Substitutions in a minibinder designed against RsfS

The target was the ribosomal silencing factor RsfS from Fructilactobacillus. Its binding site comprised a β-sheet face and neighbouring helices and loops, with hydrophobic side chains bordered by charged ones.

Target sequence: MDNQEILQIIVKAADERRAHDIEVLKIENLSVMGRYFVIMDASSERQVKAISNNIIDHLNENHVKIIHLEGKDNAKWILIDLGDVIVHVFTSETREFYNLEKLWADAIVEDISDWITED

Starting binder, 76 residues: MTEAQKIAKDFFENGSKGASLAIIYLVEDIVQAFVKGNDLVETYLEAFKAEIEKSSESIKPRLREVYEKLKKAVAQ

Predicted complex (target, then binder):
């Protein structure tokens, strides 16, 4: 399964649980490893966990191997490592603090509008 | 390579066993912020320090050593 298929699974699963401001950054040309960051936030730790669990469920259903999973205990920052694709699910306050978008402002922002349901 | 990049490379190759994913990515974030001249270096240093304290006692001394080396390297 290629990275675009994996990204689609993640974004659709996150949107299904109403994750805020889902953003996909292509950092391949900026890192020695071909990597994508998927960044999103939610207003509470409970919702961060719910979004993350839905992403994990869809990844498992599609037989995408999860290499490492971290942060579920306090759920302010959940990290899902899929190898080439790294998913960050933050509380809104924690997203603002880490500000990965500023760090990676030179990354290509992928167009994910086809994967988001705009209700 | 900058001194910060050398420290991170050594950490990833020789010193990251048992470290959380958050710590591994924070080490990369510190170096990236530094080499880009981004004003987030101090933010990531403080986050790294906080994450060390959540780690197992057996690896804390090693992680603190990496922290001090990185802090010195990015301070000039």
């Amino acid at each position: 399964m290629d990275n675009q298929e994996i990204l689609q699974i993640i974004v659709k699963a996150a949107d299904e649980r109403r994750a805020h401001d889902i953003e996909v950054l292509k950092i391949e040309n900026l890192s020695v490893m071909g990597r994508y960051f998927v960044i999103m936030d939610a207003s509470s730790e409970r919702q961060v966990k719910a979004i993350s669990n839905n992403i994990i469920d869809h990844l498992n259903e599609n037989h995408v191997k999860i290499i490492h999973l971290e942060g579920k205990d306090n759920a302010k920052w959940i990290l899902i490592d899929l190898g080439d694709v790294i998913v960050h699910v933050f509380t809104s306050e924690t997203r603002e603090f880490y500000n990965l978008e500023k760090l990676w402002a030179d990354a290509i922002v992928e167009d994910i509008s086809d994967w988001i349901t705009e209700d | 390579m900058t001194e910060a990049q050398k420290i991170a490379k050594d950490f990833f190759e020789n010193g990251s066993k048992g470290a959380s994913l958050a710590i591994i990515y924070l080490v990369e974030d510190i170096v990236q912020a530094f080499v880009k001249g981004n004003d987030l270096v101090e933010t990531y240093l403080e986050a790294f320090k906080a994450e060390i304290e959540k780690s197992s006692e057996s690896i804390k001394p090693r992680l603190r050593e990496v922290y001090e080396k990185l802090k010195k390297a990015v301070a000039q």

Binder helix 2 lay across the site, while the following loop and helix 3 met the target between F97 and L103. All structures and statements about binding here came from computation, not experiment. Each mutant carried one substitution in the template, meaning the best binder up to that point, which changed only where stated.

(1) L40W yielded a binder predicted to grip the target far less firmly than the template. L40, in the binder loop, had rested against target N99, K102 and L103. The mutant could not be placed reliably on the target, suggesting that the indole ring was too large for this space.

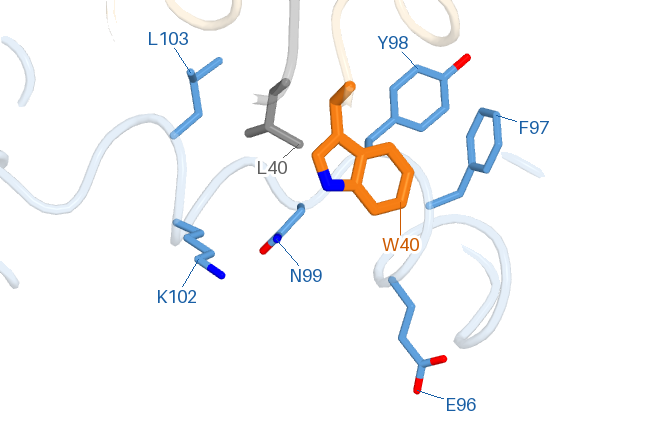
L40W near target N99, K102 and L103, with the old side chain gray, the new one orange and target residues blue. These views use one predicted model apiece and draw its polar contacts as dashes; the text goes by what most predictions agree on, which may be fewer bonds.

(2) The Y25H mutant was predicted to bind far better and became the template. In helix 2, tyrosine had contacted target F37 and I86, whereas histidine contacted M33 and I86. Binder L26 also gained target W77, and binder E28 met target S31 and hydrogen-bonded to the V32 backbone. The smaller ring may have let the helix settle closer.

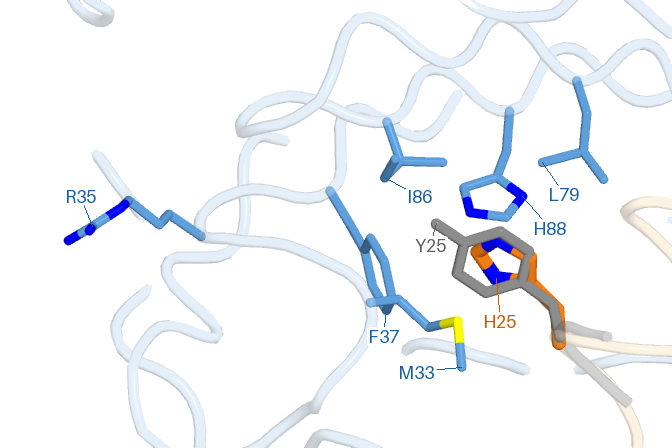
Y25H with target M33, F37 and I86.

(3) Following A22I, the target was expected to be bound less well. Both residues made a backbone hydrogen bond from helix 2 to target E70 and lay against target W77, and binder H25 gained target L79. These contacts did not explain the decline, although a β-branched side chain may have fitted this helical position poorly.

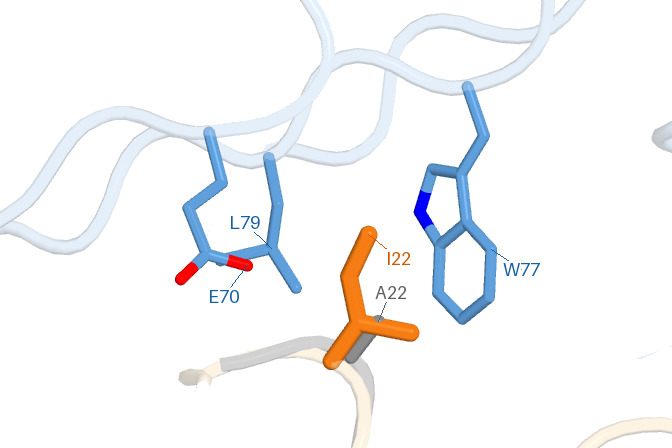
A22I with target E70, W77 and L79.

(4) Modelled association was far less favourable with E28Y. In helix 2, the glutamate had hydrogen-bonded to target S31 and the V32 backbone while lying against S31, M33 and W104. No dependable complex emerged with tyrosine, whose bulky ring probably could not replace a carboxylate as the partner of this target loop.

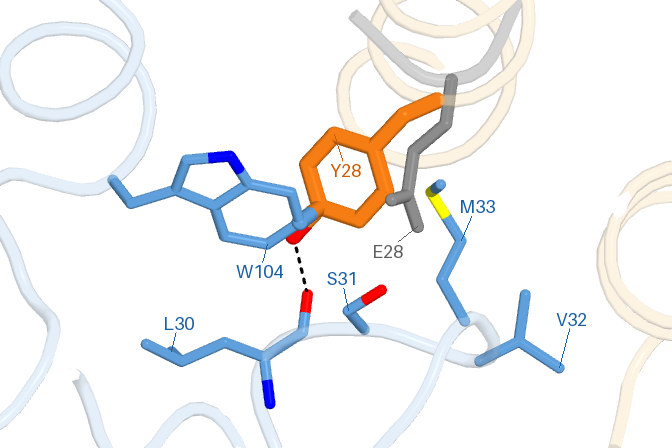
E28Y with target S31, V32, M33 and W104.

(5) E28S produced a binder with a much weaker predicted grip, and its position on the target was uncertain. Serine can form hydrogen bonds but was presumably too short to reach target S31 and V32. Excess bulk alone therefore seemed unlikely to explain the sensitivity of this position.

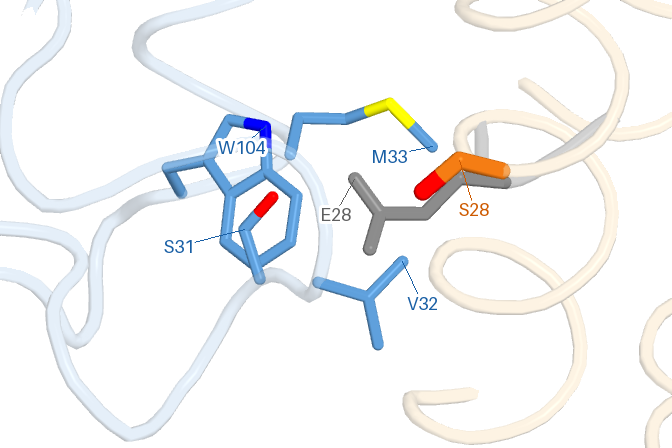
E28S laid onto the template's pose, with target S31, V32, M33 and W104.

(6) The A22D mutant was computed to bind far worse. Alanine had sat against target W77 with its backbone bonded to target E70, but aspartate gave no reliable binding arrangement. A partly buried negative charge, close to an acidic target residue, was a likely cause.

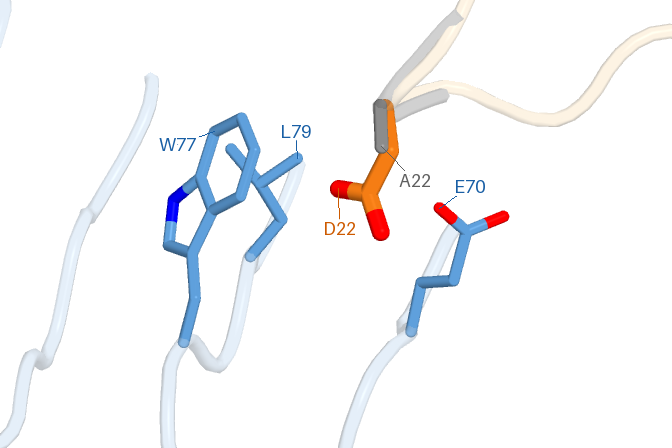
A22D laid onto the template's pose, with target E70, W77 and L79.

(7) After N38L, the target was predicted to be bound far better, and the mutant became the template. The loop asparagine had only grazed target K102 and L103, whereas leucine packed against both. Nonpolar contact with the lysine's aliphatic stem and the adjacent leucine apparently outweighed the losses: binder Q32 gave up a hydrogen bond to the target L30 backbone, and binder L40 left target N99.

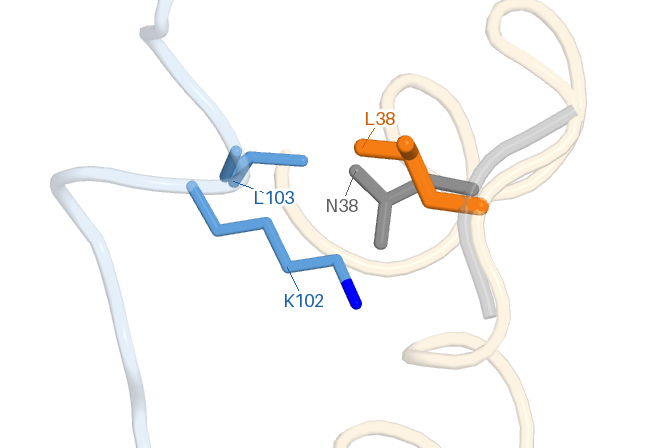
N38L with target K102 and L103.

(8) The target was expected to associate less readily with the L21Y mutant. Leucine in helix 2 had packed against target E70 and L79. Tyrosine kept L79 and the backbone hydrogen bond to E70, reached target H68 and hydrogen-bonded to target D81. Elsewhere, binder H25 exchanged target I86 for L79, binder A47 gained target F97, and binder L26 lost target W77. The ring may have won its new contacts by displacing the helix.

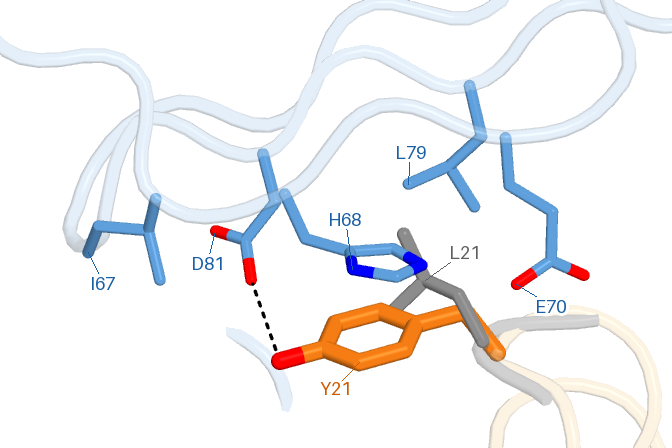
L21Y with target H68, E70, L79 and D81.

(9) F12L gave a binder predicted to hold the target less firmly. From helix 1, phenylalanine had covered target V32 and M33, whereas leucine reached only M33. The larger aromatic face probably shielded this hydrophobic loop more completely.

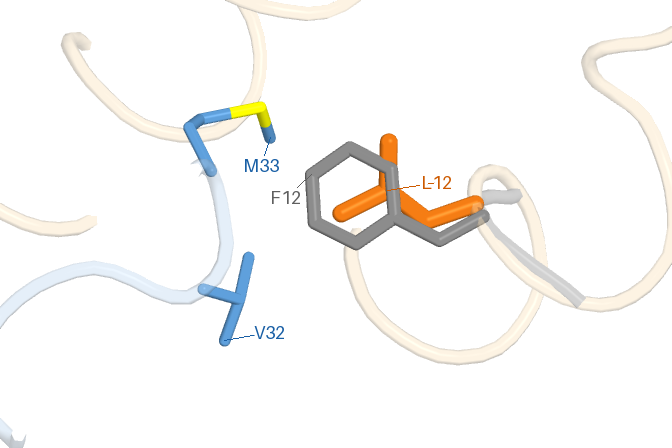
F12L with target V32 and M33.

(10) The A47I mutant was predicted to bind about as well as the template and was not carried forward. Isoleucine in helix 3 kept target Y98 and added F97. Binder D29 gained packing and a hydrogen bond with target Y98, while binder L21 lost its packing against target E70. The position appeared to accept the extra bulk without net benefit.

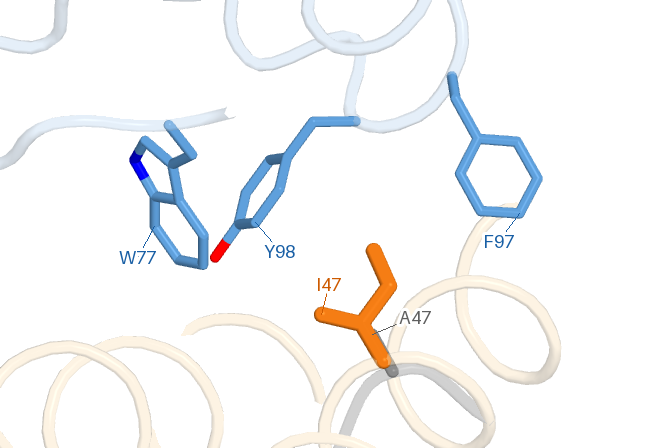
A47I with target W77, F97 and Y98.

(11) Following E28W, computed binding was far worse. Tryptophan still lay against target M33 and W104, but the hydrogen bonds to target S31 and V32 disappeared, and binder F12 lost target M33. A large hydrophobic surface seemed a poor replacement for those polar interactions.

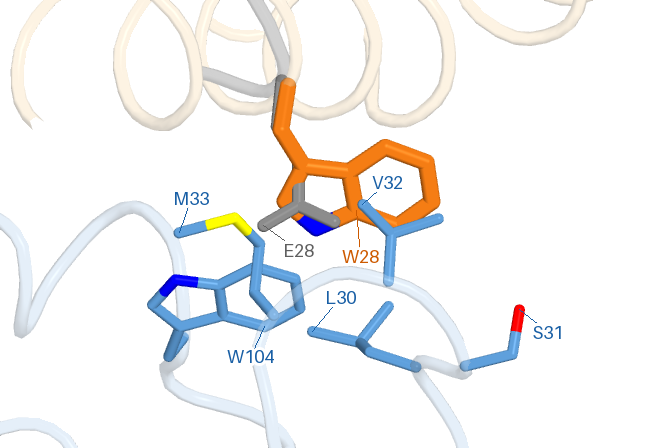
E28W with target S31, V32, M33 and W104.

(12) The K36R mutant was modelled to associate about as readily as the template, which was retained. Lysine, late in helix 2, had formed a salt bridge with target D106 and a hydrogen bond to the target L103 backbone. Arginine traded that hydrogen bond for contact with target W104 but kept the salt bridge, suggesting that either long cation could serve.

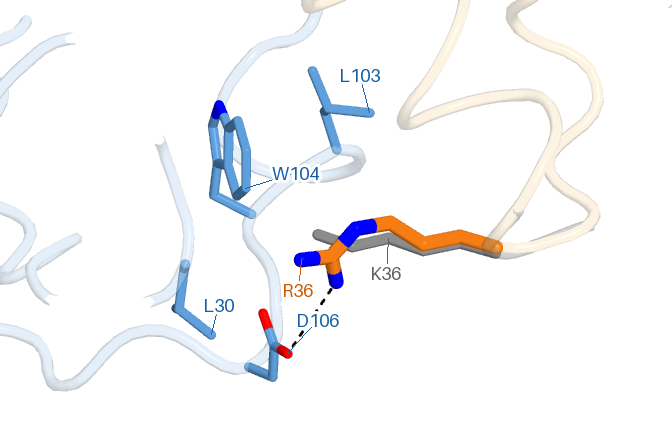
K36R with target L103, W104 and D106.

(13) K36T yielded a binder expected to grip far less firmly. Threonine, short and uncharged, made no persistent contact with the target. Binder H25, L26 and E28 also lost target I86, W77 and M33, respectively, so removing the links to target D106 and L103 may have loosened much of helix 2.

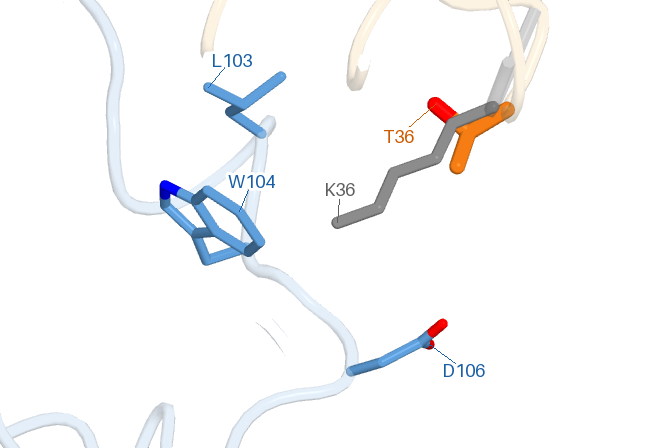
K36T with target L103, W104 and D106.

(14) The E28M mutant was predicted to bind far worse, and no trustworthy placement was obtained. Methionine roughly matches the reach of glutamate but lacks its carboxylate, which again implicated the hydrogen bonds to target S31 and V32.

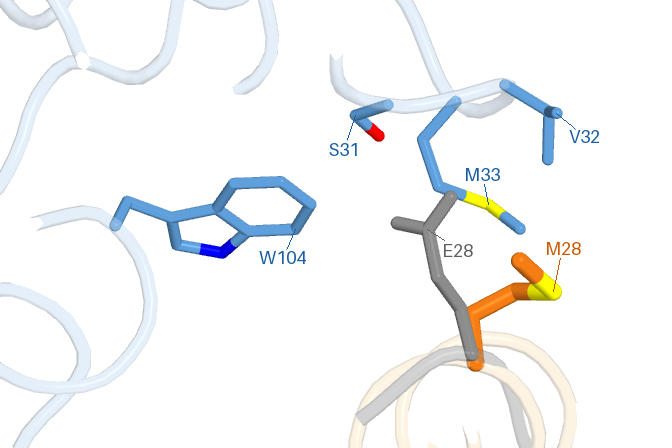
E28M laid onto the template's pose, with target S31, V32, M33 and W104.

(15) After L38Y, the target was expected to be bound much less well. Like leucine, tyrosine contacted target K102 and L103, but distant contacts shifted. Target M33 lost binder F12 and E28 and gained binder L21, while binder H25 left target I86 to pack and hydrogen-bond with target H88. The larger ring may have tilted the whole binder.

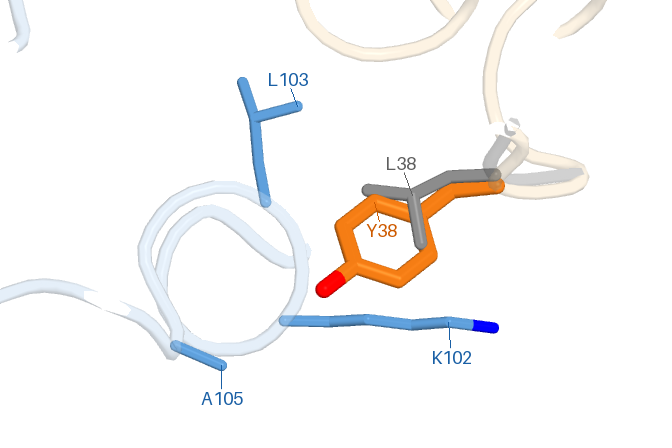
L38Y with target K102, L103 and A105.

(16) Predicted association was far poorer when E28Y was repeated on the template containing N38L. This time tyrosine was placed against target L30, V32, M33 and W104, but without the glutamate's hydrogen bonds. Binder F12, Q32 and L38 lost target M33, L103 and K102, respectively, consistent with a disturbance spreading across the interface.

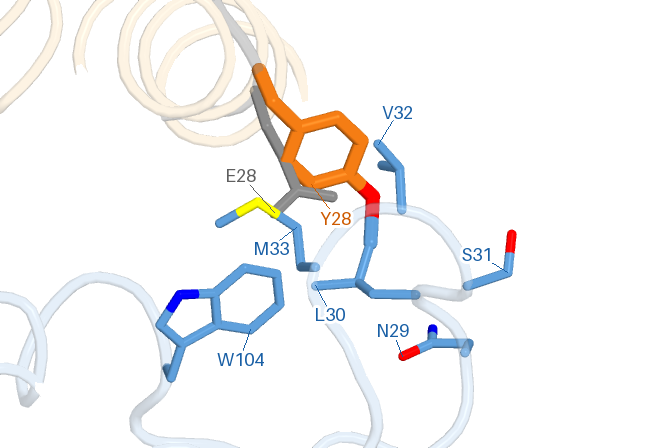
E28Y with target L30, V32, M33 and W104.

(17) A33E produced a binder with a far weaker computed hold on the target. Alanine in helix 2 had only brushed target L103, yet the mutant had no well-defined bound position. Glutamate probably introduced bulk and charge into a confined, nonpolar space.

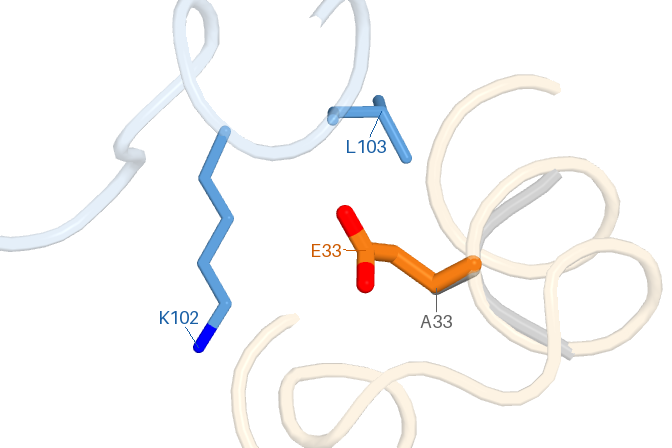
A33E laid onto the template's pose, with target K102 and L103.

(18) The D29M mutant was predicted to bind better and became the template. Aspartate in helix 2 had contacted only target L103, whereas methionine reached Y98, L100 and L103. A flexible, uncharged side chain plausibly filled this hydrophobic patch while avoiding the cost of stripping water from a carboxylate.

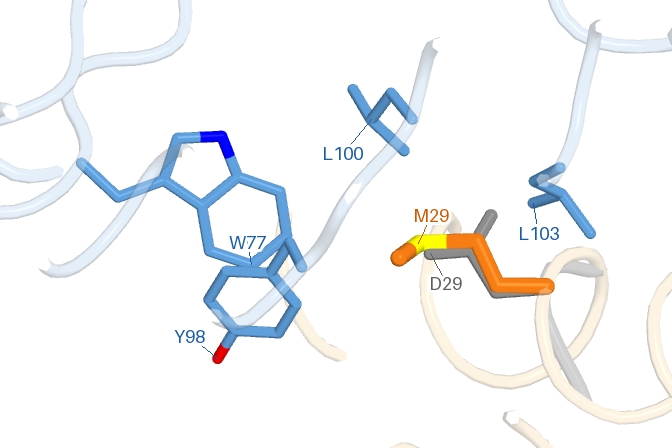
D29M with target W77, Y98, L100 and L103.

The best design of the series combined Y25H, D29M and N38L. It was predicted to bind far better than the starting binder, and its interface was modelled with confidence.

Final binder: MTEAQKIAKDFFENGSKGASLAIIHLVEMIVQAFVKGLDLVETYLEAFKAEIEKSSESIKPRLREVYEKLKKAVAQ

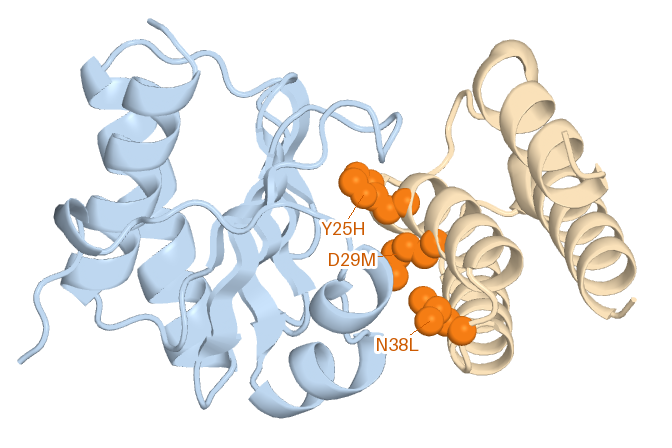
The final complex, with the target pale blue, the binder pale orange and the side chains from Y25H, D29M and N38L as orange spheres.

Overall, the predictions favoured a largely hydrophobic interface along binder helix 2, secured by specific polar contacts. Binder position 28 called for glutamate, hydrogen-bonded to target S31 and the V32 backbone; serine, methionine, tyrosine and tryptophan all fared far worse. Binder position 36 called for lysine or arginine opposite target D106. Around target L103, the preferred binder residues were nonpolar and of moderate size: methionine at 29 and leucine at 38 and 40. Against the target sheet, the models favoured binder leucine at 21, alanine at 22 and histidine at 25, with phenylalanine at 12 covering target V32 and M33. Binder L26, Q32 and Y44 also lined the interface but were not varied, and position 47 accepted alanine or isoleucine. The predictions argued against larger aromatic side chains at binder positions 21, 25, 38 and 40, against isoleucine at 22, and against acidic residues at 22, 29 and 33, which faced hydrophobic parts of the target.